# Side-chain changes in a minibinder against a bacterial acyl-CoA thioesterase

The target was a bacterial acyl-CoA thioesterase, a type of enzyme that hydrolyses thioesters of coenzyme A. Its modelled binding site comprised an exposed β-strand edge and the neighbouring helical surface and loops.

Target sequence: MSPPRFPRSAPATHDPPHGGPGAIIERGTVHLPLLPNIVELRVRYAETDQMGVVYHANYLVWCEVGRTEFIRSLGSSYASLEREGVMLAVSDATLRFHAPARYDDAIVIETTIKNVRSRSIVFGYEIFRQDAEARKRLVTARTALIALDSAGRPRSMPTSLLDLFRGRE

Starting 68-residue minibinder: GKRYEREVPLSDNTRIVFELEVLGENDFILRFRLPRDGGSPPPYIFVGESDELVEIAEEFLEEVLAAS

The predicted pose of the binder on its target:
Amino acid sequence: MSPPRFPRSAPATHDPPHGGPGAIIERGTVHLPLLPNIVELRVRYAETDQMGVVYHANYLVWCEVGRTEFIRSLGSSYASLEREGVMLAVSDATLRFHAPARYDDAIVIETTIKNVRSRSIVFGYEIFRQDAEARKRLVTARTALIALDSAGRPRSMPTSLLDLFRGRE
Amino acid sequence: GKRYEREVPLSDNTRIVFELEVLGENDFILRFRLPRDGGSPPPYIFVGESDELVEIAEEFLEEVLAAS
């Protein structure tokens, strides 16, 4: 007997907002929100205390992984931005802990852009433990980043970078 | 919920403010931010400095949560 081809996914937890019928998306005139970037990883021993529980502050590292991969998925990277004289520095972060993770848990990091300004960007994060067909929310977070020049002074991001973050490319 | 705050220096003398709000068992909010405007050095955002920030944040959480 073969196992089922497709296991059932977890049910949706809410209805998304409905767009009206007939909405038209015109190229170059409507900016759609960027989809979340998804990173999957497993908890390593180095990330846990002696009881196998993930250090709370380790979620900051996972946020960094999430936003770094988001930027890379847009065709950029921290390294290329720094070569162009743009540094992104975290000025502020907020994390809410809902449940712990343990060694060898399967982790899903969903990263989104929450706000983009000429000199700053806010990323949001939802971090889950993936069980068979369900997810357990572990942490929700936000980080605010400020664009700096090589002397550490605030600067405007290049227009091309702003367009990437706003989904205009 | 009870709120805790601590301002700490990093190895380069940048100052970071940690804030913790405890909402219940296994439910809390951690925030960190730069202290004040006006000549503060830029925060570290990457690689080696990220490890230092993580270590200091964990020390703060352990101290506050153990005391609460």
């Amino acid at each position: 007997m073969s196992p089922p081809r497709f296991p059932r996914s977890a049910p949706a937890t809410h209805d998304p907002p409905h767009g009206g019928p007939g909405a038209i998306i015109e190229r170059g005139t409507v900016h759609l929100p960027l989809l979340p970037n998804i990173v999957e990883l497993r908890v390593r021993y180095a990330e846990t205390d002696q009881m196998g529980v993930v250090y709370h502050a380790n979620y900051l590292v996972w946020c960094e992984v999430g936003r770094t991969e988001f930027i890379r998925s847009l065709g950029s990277s921290y390294a290329s931005l720094e070569r162009e004289g743009v540094m992104l520095a975290v000025s502020d972060a907020t994390l809410r802990f809902h449940a712990p993770a343990r060694y060898d848990d399967a982790i899903v990091i969903e990263t989104t852009i929450k706000n983009v300004r000429s000199r700053s960007i806010v990323f949001g994060y939802e971090i889950f433990r993936q069980d068979a067909e369900a997810r357990k929310r572990l942490v929700t977070a936000r980080t605010a980043l400020i664009a700096l020049d090589s002397a550490g002074r605030p600067r405007s991001m290049p227009t091309s970078l702003l367009d990437l973050f706003r989904g205009r490319e | 919920g009870k709120r805790y705050e601590r301002e700490v220096p990093l190895s380069d003398n940048t100052r970071i403010v940690f804030e913790l709000e405890v909402l219940g068992e296994n439910d809390f909010i951690l925030r960190f931010r730069l202290p004040r405007d006006g000549g503060s050095p830029p925060p570290y955002i990457f690689v080696g400095e990220s490890d230092e920030l993580v270590e200091i944040a964990e020390e703060f959480l352990e101290e506050v949560l153990a005391a609460s």

Initially, the binder's third strand paired with the target's Ser91–Phe97 segment, while its helix lay against target Tyr55, His56 and Ala57. All structures and binding effects here were computed and would need confirming by experiment.

## Round 1: Leu30→Phe

Binder Leu30, in the third strand, formed a backbone hydrogen bond with target Leu95. Phenylalanine was predicted to improve binding greatly and entered the running best.

Phe30 kept that bond, and binder Arg31 gained packing against target Thr94, while binder Arg33 and Leu34 lost contacts with target Asp92 and Ser91. The ring may have filled space beside the paired strands better, although the contacts did not explain the gain.

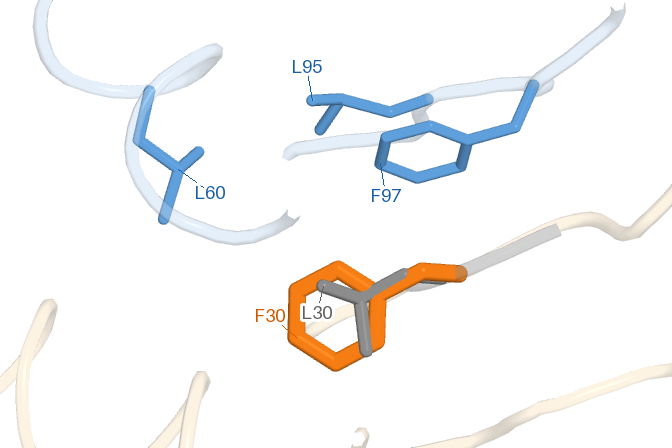
Leu30→Phe with target Leu60, Leu95 and Phe97; the old side chain is gray, the new one orange and target residues blue. Dashes in these pictures mark polar contacts in a single prediction; the text follows the consensus of the predictions, so the two can differ.

## Round 2: Pro42→Tyr

Pro42, in a binder loop, had no consistent contact with the target. The change was predicted to be harmless but brought no benefit, and was not kept. Tyr42 only grazed target Arg119, probably too lightly to matter.

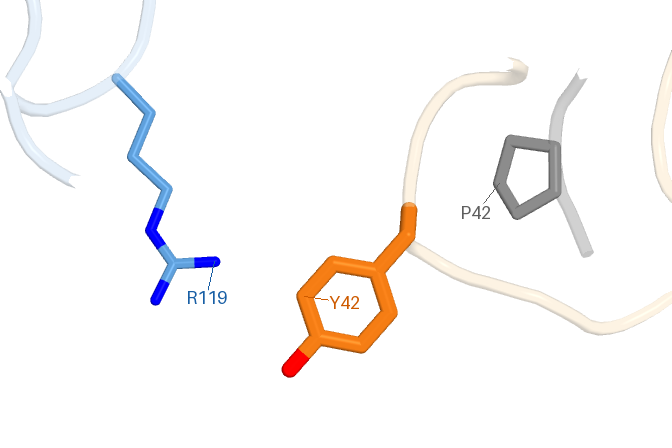
Pro42→Tyr with target Arg119, the old binder superimposed on the new pose.

## Round 3: Phe30→Ile

Binder Phe30 paired through its backbone with target Leu95. With isoleucine, the modelled interface deteriorated sharply, so phenylalanine stayed. The variant could not be placed reliably on the target, suggesting that a hydrophobic, strand-favoring side chain was not enough here.

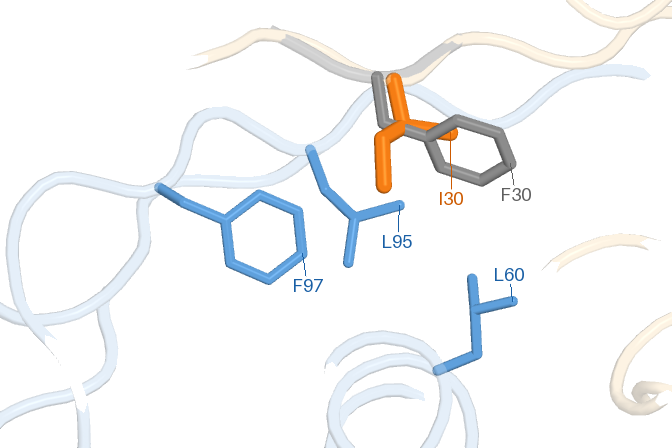
Phe30→Ile with target Leu60, Leu95 and Phe97.

## Round 4: Phe32→Leu, Pro42→Tyr and Glu58→Gln

Binder Phe32, in the third strand, lay against target Leu60, Val90, Asp92 and Ala93, while binder Pro42 had no regular partner. Glu58, in the binder helix, touched target Tyr55 and Ala57 and hydrogen-bonded to the backbone of His56 and Ala57. Together the changes were expected to help, and all three were carried forward.

Leu32 retained packing with target Leu60 and a backbone bond to Ala93, and Tyr42 reached target Arg153 and Pro154. Gln58 preserved the glutamate's contacts without its charge, and binder Leu61 met target Ala57. No single change could be credited, though Tyr42 alone had been neutral.

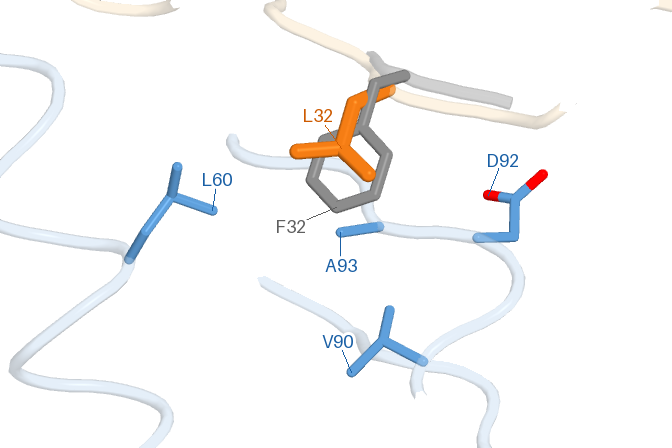
Phe32→Leu with target Leu60, Val90, Asp92 and Ala93.

## Round 5: Phe28→Pro

Binder Phe28, in the third strand, rested on target His56 and Phe97 and bonded to the latter's backbone. Proline was predicted to impair binding severely and was discarded.

Pro28 kept the contacts with target Phe97 but lost His56, and the binder shifted. Proline lacks an amide hydrogen and restricts the backbone, which may have distorted the pairing strand.

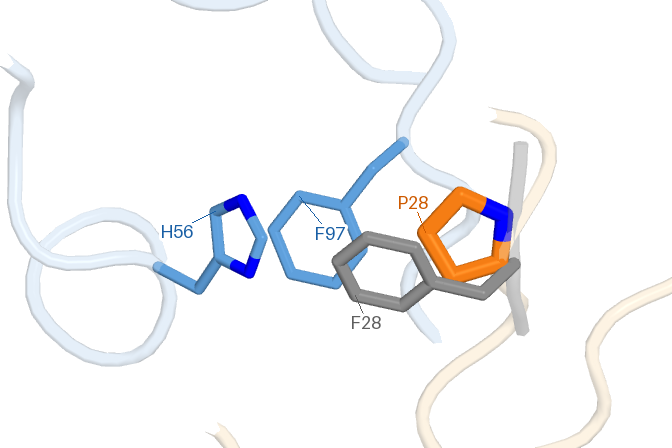
Phe28→Pro with target His56 and Phe97.

## Round 6: Phe46→Leu

In the binder loop, Phe46 contacted target Met87 and Ala89. Predicted binding hardly moved with leucine, and the running best stood. Leu46 instead packed against target Val90 and formed a backbone bond with it, apparently an even exchange.

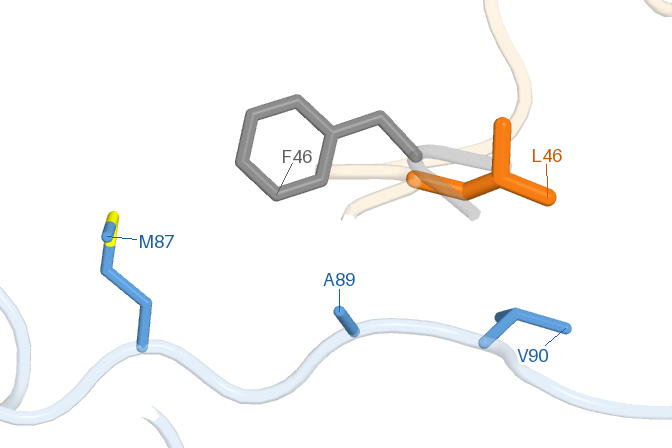
Phe46→Leu with target Met87, Ala89 and Val90.

## Round 7: Arg33→Tyr

Arg33, ending the binder's third strand, only brushed target Ser91 and Asp92. Tyrosine was predicted to be very harmful and was not adopted.

No dependable bound arrangement emerged. A positive charge near target Asp92 may have mattered, but such light contacts did not account for so large an effect.

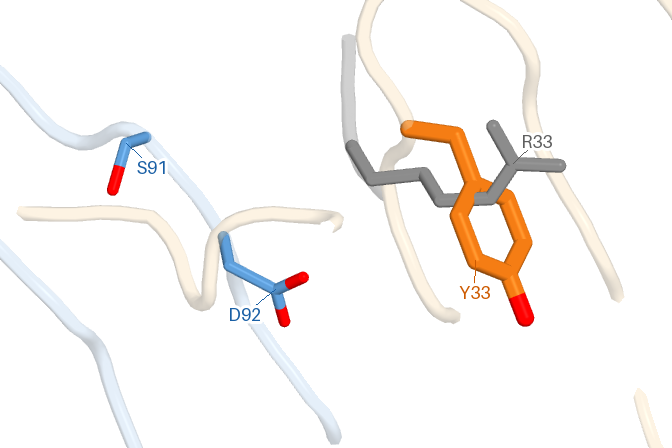
Arg33→Tyr with target Ser91 and Asp92, the variant superimposed on the earlier pose.

## Round 8: Ala57→Tyr

The binder's own Ala57, in its helix, lightly touched target Ala57 and Leu60. This change was expected to hurt, so alanine remained.

Tyr57 packed against target His56, Ala57 and Leu60 and hydrogen-bonded to the His56 backbone, but binder Leu61 lost contact with target Ala57. Despite its added contacts, the bulky ring may have disturbed the seating of the helix.

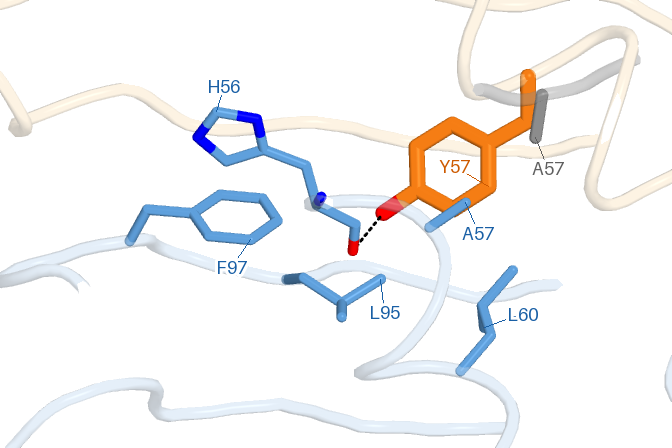
Binder Ala57→Tyr with target His56, Ala57, Leu60, Leu95 and Phe97.

## Round 9: Phe30→Lys

Binder Phe30 still shared a backbone bond with target Leu95. Lysine was predicted to impair binding greatly and was rejected. The binder's placement became uncertain, plausibly because a charged side chain was ill suited to the nonpolar surroundings of target Leu60, Leu95 and Phe97.

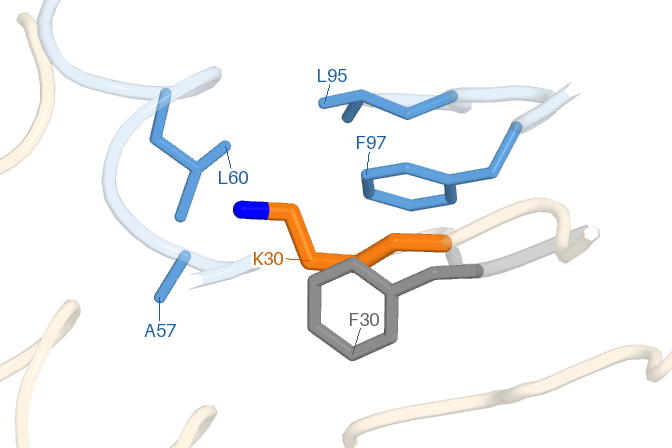
Phe30→Lys with target Ala57, Leu60, Leu95 and Phe97, the variant superimposed on the earlier pose.

## Round 10: Leu32→Ile

Binder Leu32 touched target Leu60 and paired with the Ala93 backbone. Isoleucine was predicted to be harmless, without displacing the running best. Ile32 made the same contacts, as might be expected of a similarly sized aliphatic residue, although binder Leu61 no longer packed against target Ala57.

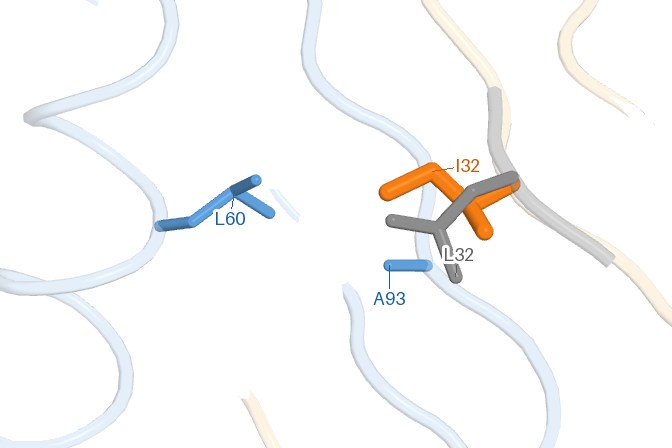
Leu32→Ile with target Leu60 and Ala93.

## Round 11: Phe28→Arg

The ring of binder Phe28 lay against target His56 and Phe97. With arginine the modelled interface was about as good, and phenylalanine was retained.

Arg28 lost the packing but kept the backbone bond to target Phe97, which binder Phe30 now contacted. This suggested that proline's penalty had come from backbone geometry more than from removal of the ring.

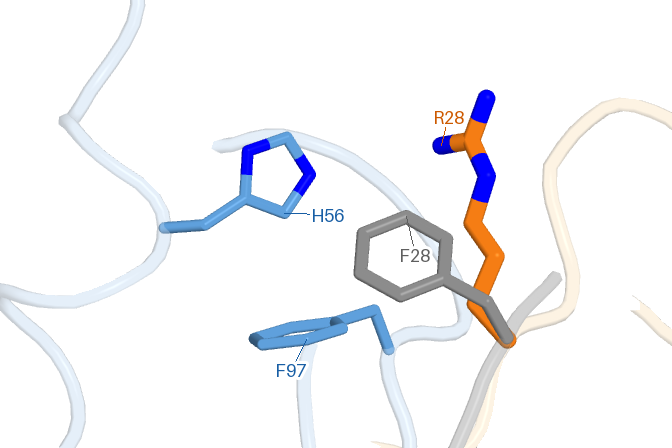
Phe28→Arg with target His56 and Phe97.

## Round 12: Leu23→Gly

Leu23, in the binder's second strand, made marginal contact with target Arg96. Glycine was predicted to be helpful and joined the running best.

Gly23 had no persistent target partner, while binder Val47 gained packing against target Met87. The benefit may have been indirect, since the local contacts offered no explanation.

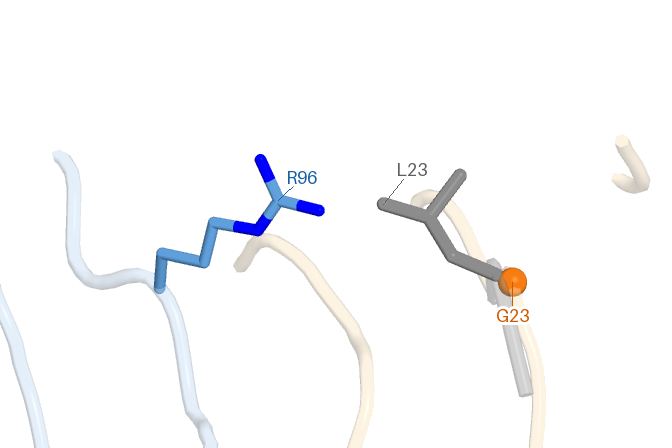
Leu23→Gly with target Arg96.

## Round 13: Leu34→Pro

Binder Leu34, just beyond the third strand, skimmed target Ser91. The modelled interface deteriorated with proline, and the change was dropped. Pro34 made the same faint contact, so the cost may have come from constraining the loop's backbone.

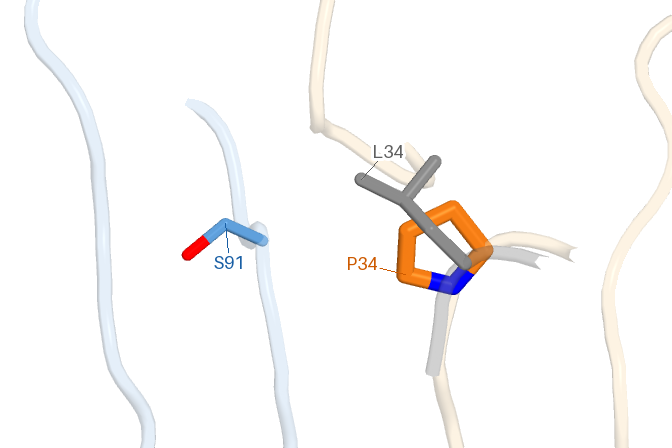
Leu34→Pro with target Ser91.

## Round 14: Asp27→Pro, Phe30→Ile and Ile45→Val

In the binder's third strand, Asp27 formed a salt bridge with target Arg96 and Phe30 paired with target Leu95. Binder loop residue Ile45 touched target Val90 and Ser91, with a backbone bond to Val90. The combination was expected to hurt considerably and was set aside.

Pro27 traded the salt bridge for packing against target Arg96, Phe97 and His98. Ile30 kept its bond and touched target Phe97, and Val45 preserved the isoleucine's contacts. Binder Glu49 gained a hydrogen bond to target Glu64, but binder Gln58 and Leu61 lost packing with target Ala57. Ile30 was a likely contributor, given its predicted harm alone; the other changes were not isolated.

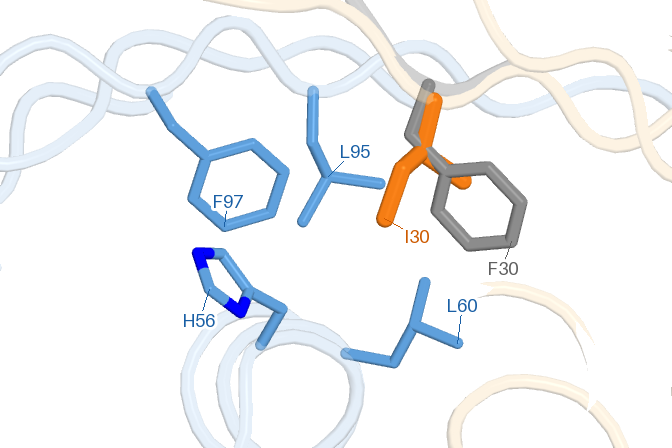
Phe30→Ile with target His56, Leu60, Leu95 and Phe97.

## Round 15: Ile29→Val, Val54→Ile and Glu62→Lys

Binder strand residue Ile29 lay against target Arg96. In the binder helix, Val54 contacted target Ala57 and Glu62 grazed target Tyr55. The set was predicted to impair binding, and none of it was kept.

Val29 still touched target Arg96, Ile54 moved to target Leu60 and Val61, and Lys62 had no lasting contact. Binder Leu65 also met target His56. The loss could not be assigned to any one change.

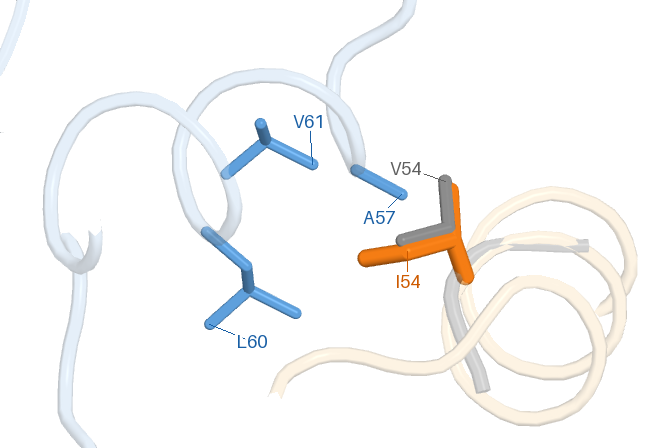
Val54→Ile with target Ala57, Leu60 and Val61.

## Round 16: Phe28→Trp, Arg31→His and Leu32→Phe

Along the binder's third strand, Phe28 touched target His56 and Phe97, Arg31 formed a salt bridge with target Asp92, and Leu32 contacted target Leu60 and Ala93. The modelled interface deteriorated markedly, leaving the running best unchanged.

Trp28 kept the same partners, and Phe32 added target Val90 and Asp92. His31 replaced the salt bridge with packing against target Asp92 and hydrogen bonds to Thr94 and the Ala93 backbone. The binder helix gained contacts, but loop residues Pro43, Tyr44 and Phe46 lost interactions with target Pro154, Ala89 and Val90, respectively. The missing charge pair and loosened loop may both have contributed.

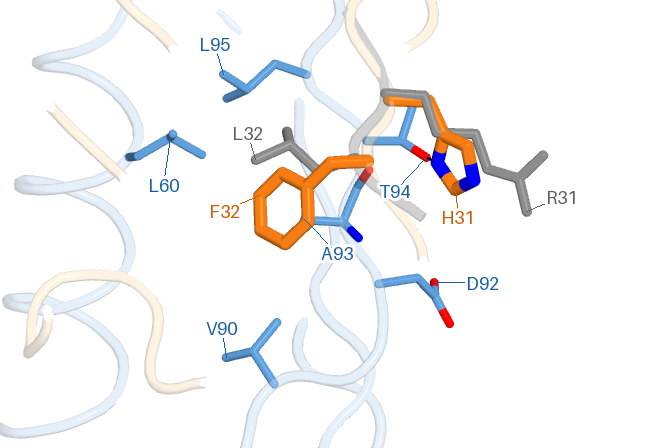
Leu32→Phe and Arg31→His with target Leu60, Val90 and Asp92 through Leu95.

## Round 17: Asn26→Glu

Binder Asn26, in the turn before the third strand, lightly touched target Phe97 through Pro100. Glutamate was predicted to be very harmful, so asparagine stayed.

Glu26 brushed only target His98. Binder Arg31 gained contact with target Thr94, but binder Phe46 lost its bond to target Val90, and binder Val47 and Glu49 lost packing with target Met87 and Leu60. Asparagine readily adopts turn conformations and may have helped position the binder.

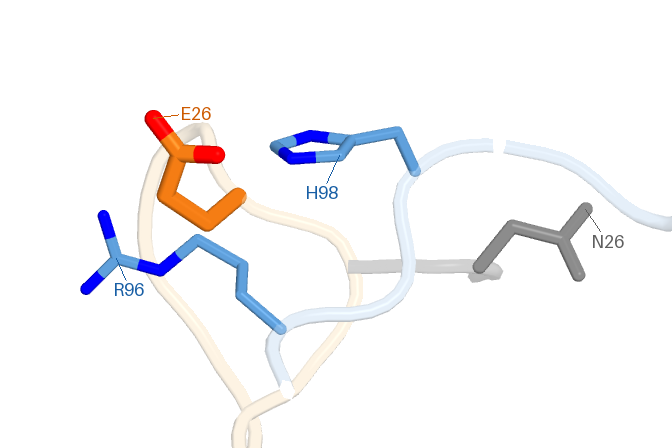
Asn26→Glu with target Arg96 and His98, the old binder superimposed on the new pose.

## Round 18: Phe46→Met

In the running best, binder Phe46 now packed against target Val90 and bonded to its backbone. Methionine was expected to hurt and was not retained.

Met46 made the same contacts, which left the loss unexplained. Since leucine had been tolerated earlier, methionine's flexibility seemed a likelier cause than the missing ring.

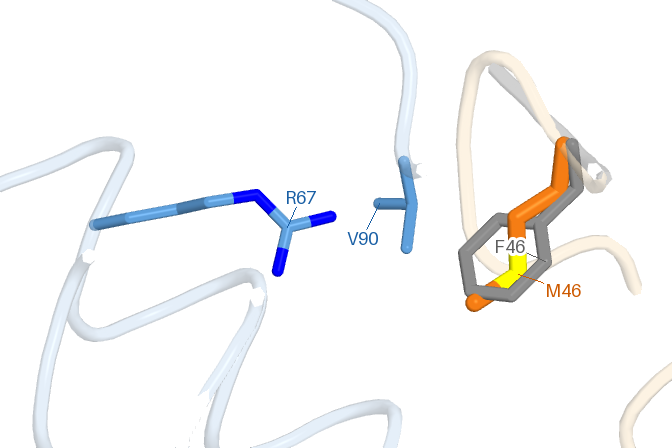
Phe46→Met with target Arg67 and Val90.

## Round 19: Tyr44→Arg

Tyr44, in the binder loop, rested on target Ala89 and Leu148. Arginine was predicted to impair binding severely and was rejected.

Arg44 found no stable partner, and binder Pro43 and Ile45 lost packing with target Pro154 and Ser91. New contacts from binder Tyr42 and Val54 did not compensate. A charged side chain probably could not replace the ring on this hydrophobic patch.

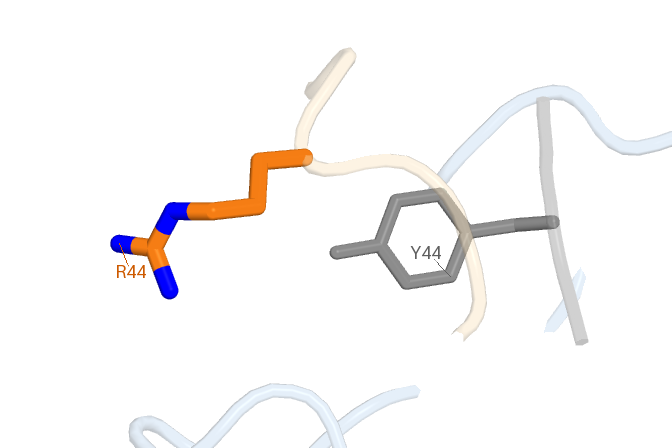
Tyr44→Arg, the old binder superimposed on the new pose, with no target residue near enough to draw.

## The final design

The best design came from round 12 and carried Leu23→Gly, Leu30→Phe, Phe32→Leu, Pro42→Tyr and Glu58→Gln. It was predicted to bind far better than the starting design, and its interface was modelled with confidence.

Final sequence: GKRYEREVPLSDNTRIVFELEVGGENDFIFRLRLPRDGGSPYPYIFVGESDELVEIAQEFLEEVLAAS

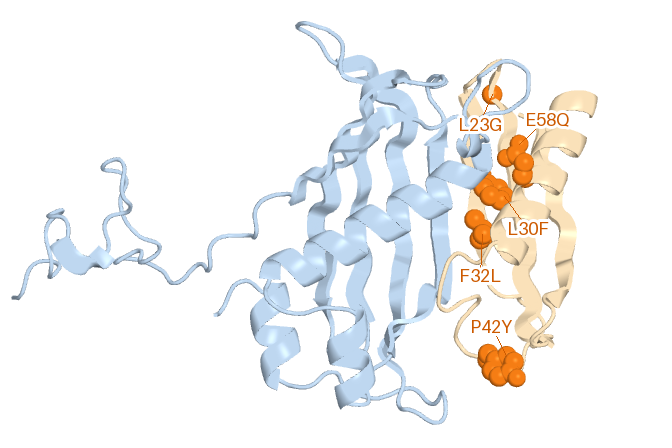
The final complex, with the target pale blue, the binder pale orange and side chains that differ from the start as orange spheres.

## What the predictions favored

The predictions favored a binder strand paired with the target's exposed edge, with binder positions 28, 30 and 32 bonded to the backbone of target Phe97, Leu95 and Ala93. Position 30 strongly preferred phenylalanine to leucine, isoleucine or lysine. Position 32 accepted leucine or isoleucine, and position 28 phenylalanine or arginine. Binder Asp27 and Arg31 complemented the charges of target Arg96 and Asp92, although neither was changed alone.

In the binder loop, the models favored tyrosine at 44 against target Ala89 and Leu148, and phenylalanine or leucine at 46 near target Val90. The binder helix fared better with a small alanine at 57, while glutamine at 58 hydrogen-bonded to the target backbone. At the binder's periphery, Gly23, Asn26 and Arg33 were preferred despite little direct contact.

The predictions argued against proline at binder positions 28 and 34, a positive charge at 30 or 44, methionine at 46 and a bulky ring at 57. Extra contacts did not ensure better predicted binding when the strand, loop or helix gave up existing ones.